# Fitting a nanobody to a polar site on a DUF5615 protein

An acidic helix end that runs into an exposed loop poses an awkward chemical problem. Its carboxylates and backbone groups are comfortable in water, and a binder must replace the hydrogen bonds it displaces. The target here, a DUF5615 domain-containing protein from the unclassified Parcubacteria group, presented such a site to a 121-residue nanobody. All structures and binding outcomes below were computed, not measured.

Target sequence: MLHPLSAKIMSSSTHKTKFLLDENVRIELLRFLKDEGYDATFVRKGATDREVAVLSQQEERVLVTNDQDFSQYKHSDIYAVIWLRTPQNDVSALINSFCSLLDEYSDFAGIMIILRIDMRNAVNLD

Starting nanobody: EVQLLESGGGLVQPGGSLRLSCAASGFTFGRYSMSWVRQAPGKGPEWVSGIGGSGSKIYYAASVKGRFTISRDNSKNTLYLQMNSLRAEDTAVYYCARGGLTNKRIYNLPRGQGTLVTVSS

Numbering is sequential along each chain and follows no antibody scheme. Each variant was made from the incumbent, the best design so far.

## 1. Ser33Asn and Arg105His

Binder Ser33, in CDR1, hydrogen-bonded to target Ser106 and the Glu104 backbone. Binder Arg105, in CDR3, lay against target Ser100 and formed a salt bridge with Asp118. In silico, the paired substitutions raised affinity greatly, and this variant became the incumbent.

Asn33 kept the backbone bond, added bonds to the backbone of target Leu102 and Asp103, and rested against Asp103 and Glu104. His105 contacted target Cys99 and Ser100 and bonded to Asp103, while binder Lys104 loosened from Cys99. Better engagement of the helix end probably outweighed the lost salt bridge, although neither substitution could be credited alone.

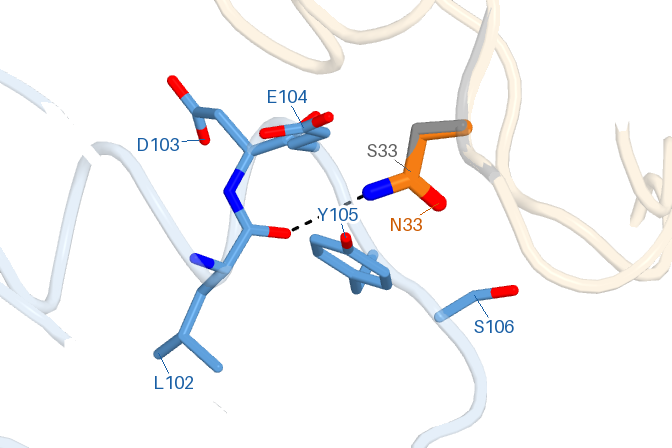
Ser33Asn, with the old side chain gray, the new one orange and target residues Leu102 to Ser106 blue. Here and below, any dashes link polar atoms that lie close in one sampled model; the discussion ignores those that don't recur across predictions.

## 2. Arg31Asn

In CDR1, binder Arg31 lay against target Tyr105, Asp107 and Ile111, bonded to the backbone of Ser106, Asp107 and Ala109, and paired its charge with Asp107. Arg31Asn was notable for a severe loss of predicted binding.

No reliable pose emerged. Asparagine was presumably too short to reproduce arginine's network along the loop.

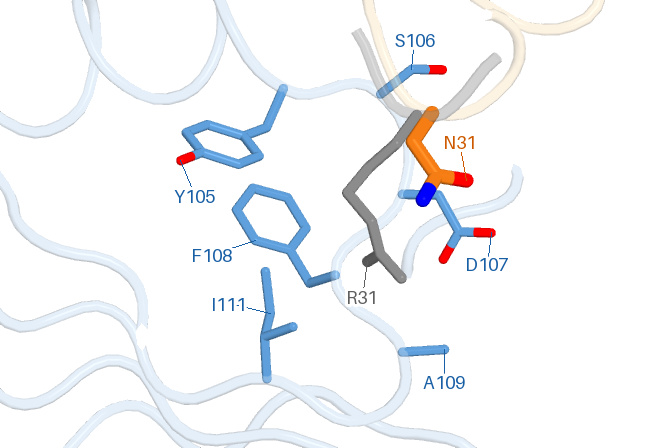
Arg31Asn beside target Tyr105, Asp107, Ala109 and Ile111.

## 3. Arg31Gln

Glutamine, a longer neutral amide, replaced the same arginine on the target loop. Against the incumbent, Arg31Gln was predicted to leave a poorer binder.

Gln31 still bonded to the backbone of target Ser106, Asp107 and Ala109, but lost the salt bridge and the contact with Tyr105 and Ile111. Hydrogen bonding apparently supplied only part of arginine's contribution.

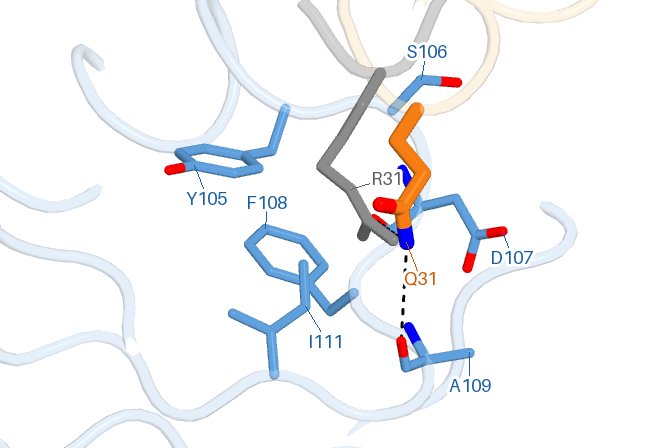
Arg31Gln with target Tyr105 to Ala109 and Ile111.

## 4. Thr102Ser

Binder Thr102, in CDR3, hydrogen-bonded to target Asp103. The Thr102Ser variant brought no real gain or loss in modelled binding, and threonine stayed.

Serine made the same bond, suggesting that threonine's methyl group mattered little.

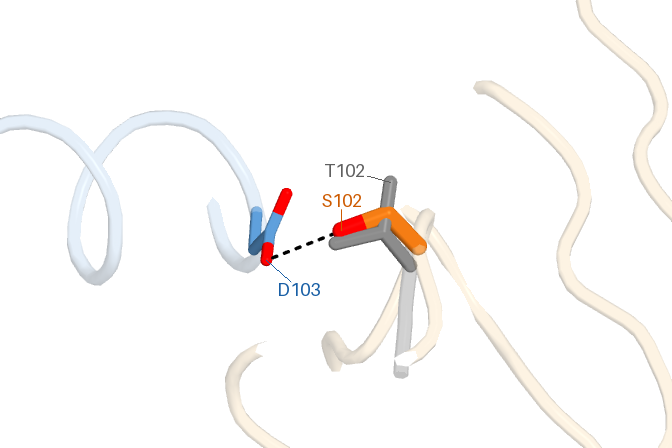
Thr102Ser beside target Asp103.

## 5. Arg31Tyr

An aromatic ring replaced binder Arg31 where it met target Tyr105, Asp107 and Ile111. According to the prediction, Arg31Tyr made the binder far worse at holding the target.

The variant could not be placed with confidence. A rigid, neutral ring probably could not follow the loop as arginine had.

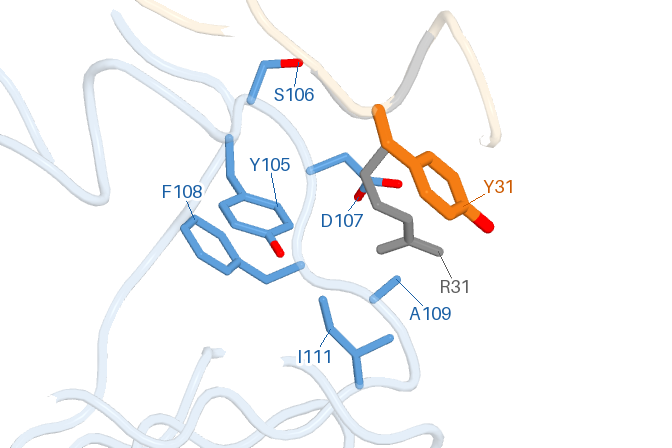
Arg31Tyr laid onto the incumbent's pose, near target Tyr105, Asp107 and Ile111.

## 6. Gly53Asp

Binder Gly53, in CDR2, bonded through its backbone to target Ser106. The computed verdict on Gly53Asp was that it seemed to hurt binding badly.

The model gave no dependable pose. Crowding was a plausible cause, as was repulsion from nearby target Asp107.

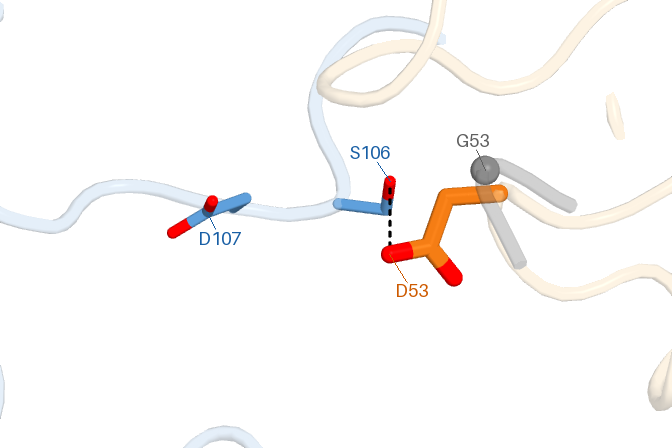
Gly53Asp beside target Ser106 and Asp107.

## 7. Gly53Ala

Alanine added just a methyl group to the binder glycine facing target Ser106. In silico, Gly53Ala lowered affinity sharply.

Again the pose was uncertain. Charge could not explain both results at this position, which more likely required glycine's small size or backbone freedom.

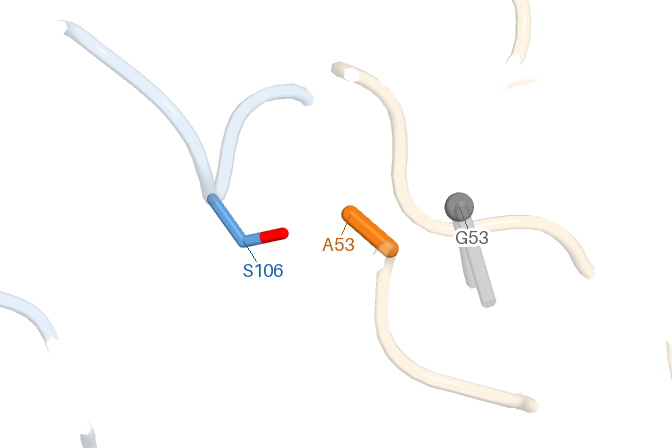
Gly53Ala beside target Ser106.

## 8. Lys104Arg

Binder Lys104, in CDR3, only grazed target Cys99 and Asp103. Lys104Arg was notable for improving predicted binding, and it was carried forward.

Arg104 formed salt bridges with target Glu36 and Asp103 and settled against Cys99. Since the charge was unchanged, the gain probably came from geometry: the longer side chain and broad guanidinium group could span carboxylates that lysine had not engaged.

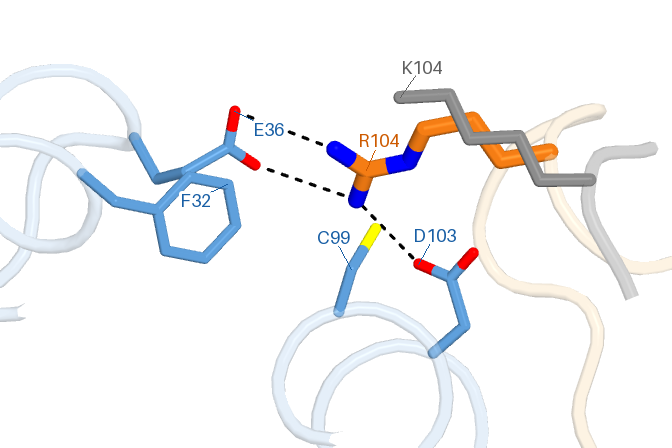
Lys104Arg among target Phe32, Glu36, Cys99 and Asp103.

## 9. Thr102Phe

Phenylalanine replaced the binder threonine that bonded to target Asp103. Against the incumbent, Thr102Phe was predicted to give a weaker binder.

The ring merely brushed target Glu36 and Asp103. Binder Leu101 lost its packing against that aspartate, while binder Arg104 gained some. The added bulk apparently did not repay the missing hydrogen bond.

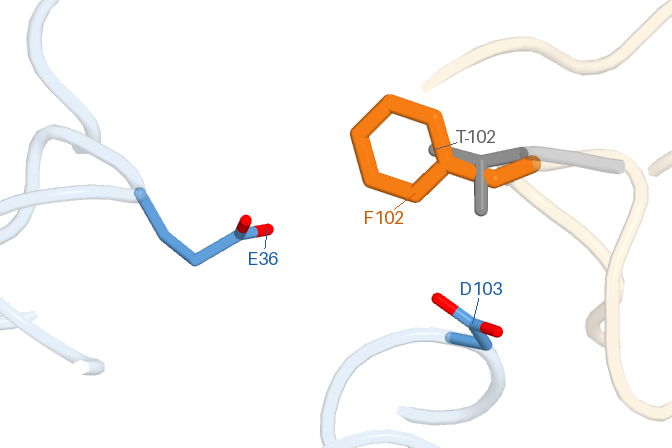
Thr102Phe near target Glu36 and Asp103.

## 10. Thr102Asn

This substitution exchanged the hydroxyl of binder Thr102, a partner of target Asp103, for an amide. The Thr102Asn variant bound worse in the model and was dropped.

Asn102 made only glancing contact with the aspartate. Polarity alone seemed insufficient, and the position appeared to favor a hydroxyl close to the backbone, as in threonine or serine.

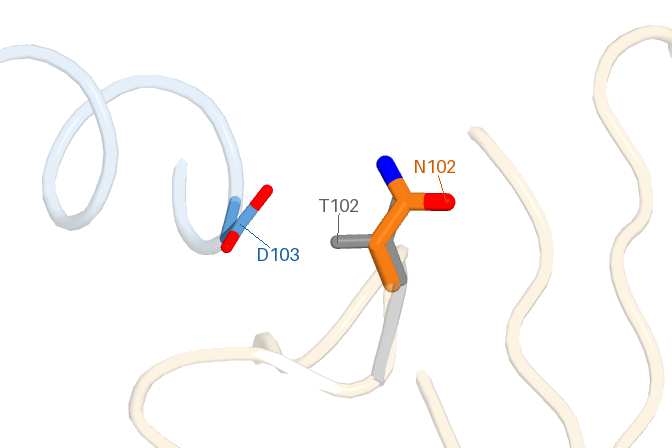
Thr102Asn beside target Asp103.

## 11. Arg98Thr

Binder Arg98, at the base of CDR3, formed a salt bridge with target Glu104. According to the prediction, Arg98Thr left the binder much less able to hold the target.

Thr98 made no lasting target contact, and binder Asn33 lost contacts with target Tyr105 and Ser106. The salt bridge may therefore also have helped to seat CDR1.

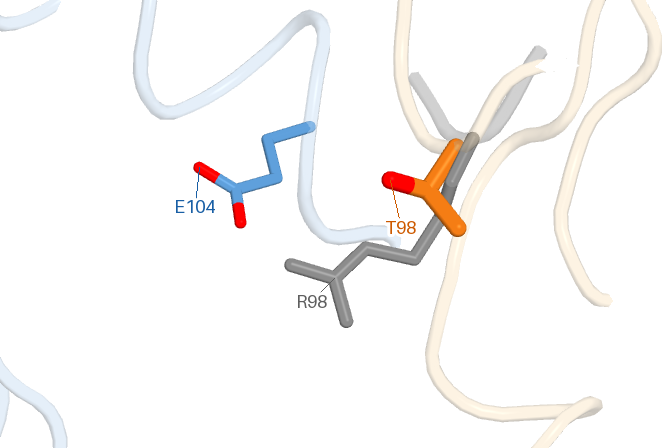
Arg98Thr opposite target Glu104.

## 12. Leu101Tyr

Binder Leu101, in CDR3, leaned on target Asp103 and shared a backbone hydrogen bond with it. The computed assessment of Leu101Tyr was that it seemed to hurt binding.

Tyr101 kept both interactions, so the contacts did not explain the loss.

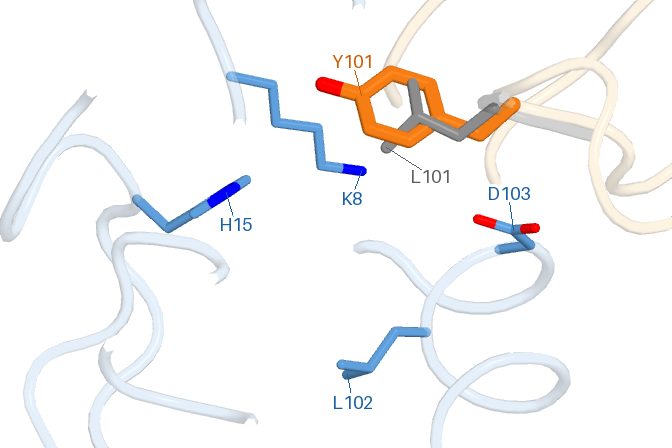
Leu101Tyr with target Lys8, His15, Leu102 and Asp103.

## 13. Asn33Asp and Arg104Tyr

In the incumbent, binder Asn33 bonded to the target backbone from Leu102 through Tyr105, and binder Arg104 bridged target Glu36 and Asp103. In silico, the two substitutions together lowered affinity greatly.

No trustworthy pose remained. Aspartate lacks asparagine's hydrogen-bond donor and brought negative charge to an acidic site, while tyrosine could not form salt bridges. Either or both could have been responsible.

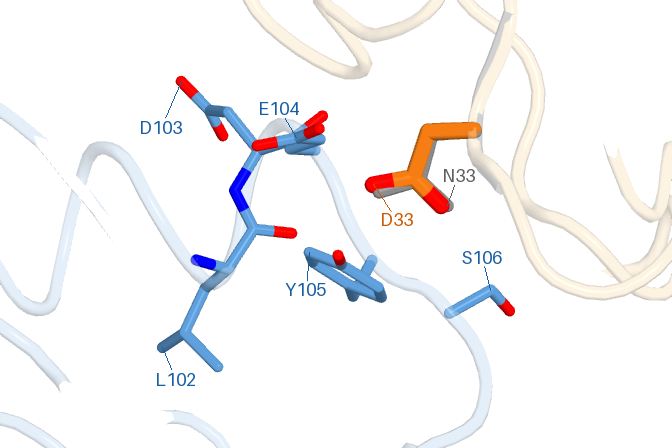
Asn33Asp laid onto the incumbent's pose, with target Leu102 to Ser106.

## 14. Arg31His

Histidine replaced binder Arg31, which still lay along target Tyr105, Asp107 and Ile111 and bonded to the loop backbone. Arg31His merited attention for a large drop in predicted binding.

His31 retained the main-chain bonds to target Ser106 and Asp107 and still touched Asp107. The side-chain bonds and the packing against Tyr105 and Ile111 disappeared, probably for lack of reach.

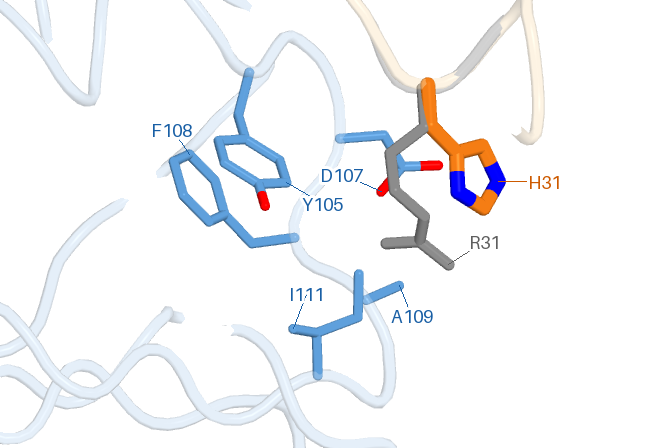
Arg31His near target Tyr105, Asp107, Ala109 and Ile111.

## 15. Arg31Asn and Tyr32Phe

The binder's loop-contacting Arg31 changed together with its neighbor Tyr32, which rested on target Glu104 and Tyr105 and hydrogen-bonded to the latter. Against the incumbent, the pair was predicted to leave a poorer binder.

Asn31 kept only the main-chain bonds and contact with target Asp107, while Phe32 preserved the packing without the hydrogen bond. The loss was milder than for Arg31Asn alone, but the incumbent had since acquired Arg104, so the difference could not be assigned to Phe32.

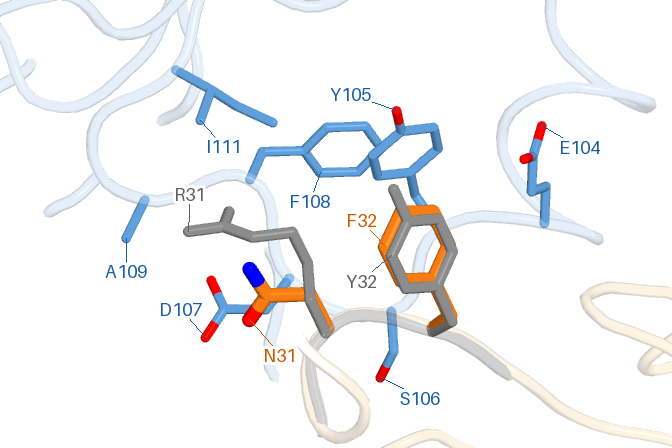
Arg31Asn and Tyr32Phe with target Glu104 to Ala109 and Ile111.

## 16. Gly52Tyr

Binder Gly52, in CDR2, scarcely met target Ser106. The Gly52Tyr variant bound far worse in the model and was discarded.

Tyr52 gained a hydrogen bond to target His15, but binder Asn33 lost its packing against target Ser106. The ring may have disturbed the fit of neighboring CDR1.

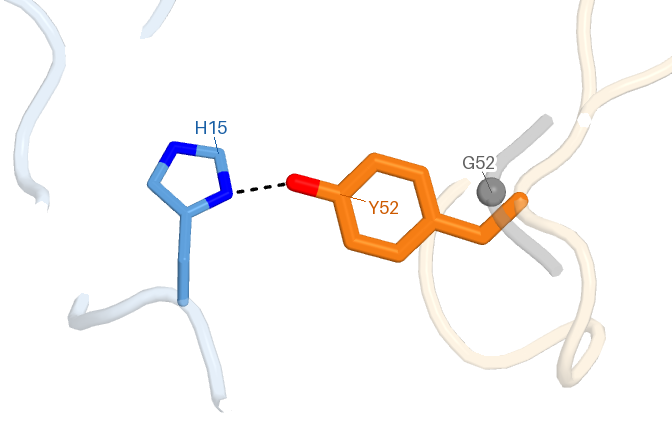
Gly52Tyr beside target His15.

## 17. Asn33Gln and Thr102Asp

Binder Asn33 held the target backbone around the helix end, and binder Thr102 bonded to target Asp103. According to the prediction, these substitutions made the binder far worse at gripping the target.

The model found no convincing placement. Glutamine may have overshot the backbone groups, and aspartate may have repelled target Asp103, but the effects could not be separated.

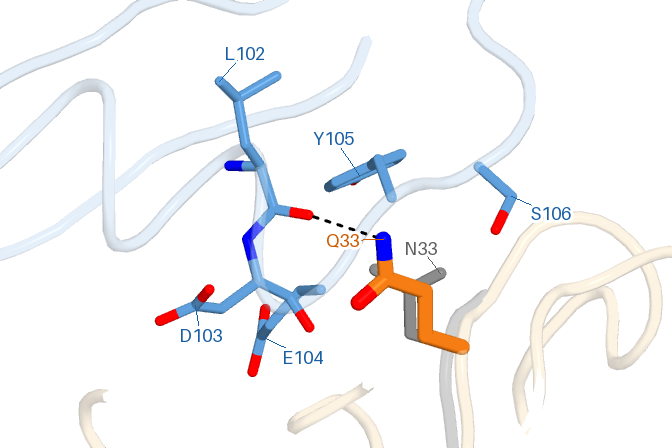
Asn33Gln with target Leu102 to Ser106.

## 18. Lys57Asn

Binder Lys57, in CDR2, bonded to the backbone of target Ser13 and lay against His15. The computed verdict on Lys57Asn was that it seemed to help binding, and the variant became the incumbent.

Asn57 kept the His15 contact and bonded to the backbone of target Thr14 instead. A shorter, less flexible side chain may have been cheaper to hold in place, although the contacts alone did not settle the reason.

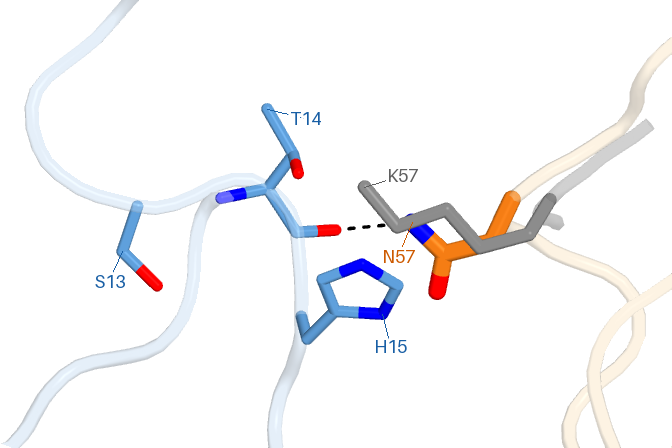
Lys57Asn beside target Ser13, Thr14 and His15.

## The resulting design and what the target favors

The best design carried Ser33Asn, Lys57Asn, Lys104Arg and Arg105His. It was predicted to bind far better than the start, with a confidently modelled interface.

Final nanobody: EVQLLESGGGLVQPGGSLRLSCAASGFTFGRYNMSWVRQAPGKGPEWVSGIGGSGSNIYYAASVKGRFTISRDNSKNTLYLQMNSLRAEDTAVYYCARGGLTNRHIYNLPRGQGTLVTVSS

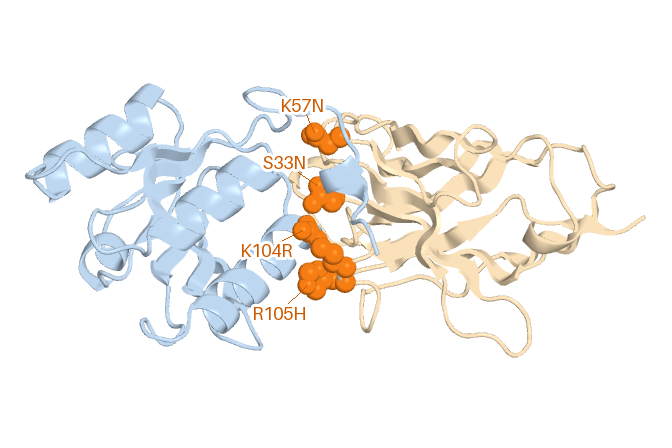
The final complex, with the target pale blue, the binder pale orange and side chains that differ from the start as orange spheres.

The predictions favored precisely placed hydrogen-bond donors around the target's acidic helix end. Binder Arg98 paired with target Glu104, and binder Arg104 spanned target Glu36 and Asp103. That aspartate also took backbone bonds from binder Gly100 and Leu101, and favored a small hydroxyl side chain at binder position 102. Binder Asn33 and His105 joined this network, though their benefit was seen only as a pair.

Along the adjoining target loop, the predictions preferred arginine at binder position 31 to every alternative tried, probably for its combination of reach, packing and hydrogen bonding. They also preferred asparagine to lysine at binder position 57, and leucine to tyrosine at 101.

The binder changes to avoid, by the same predictions, were adding side chains at Gly52 or Gly53, replacing Arg31 or Arg98, and removing the hydroxyl at 102. Every variant that introduced an aspartate also fared far worse, although none isolated charge as the cause.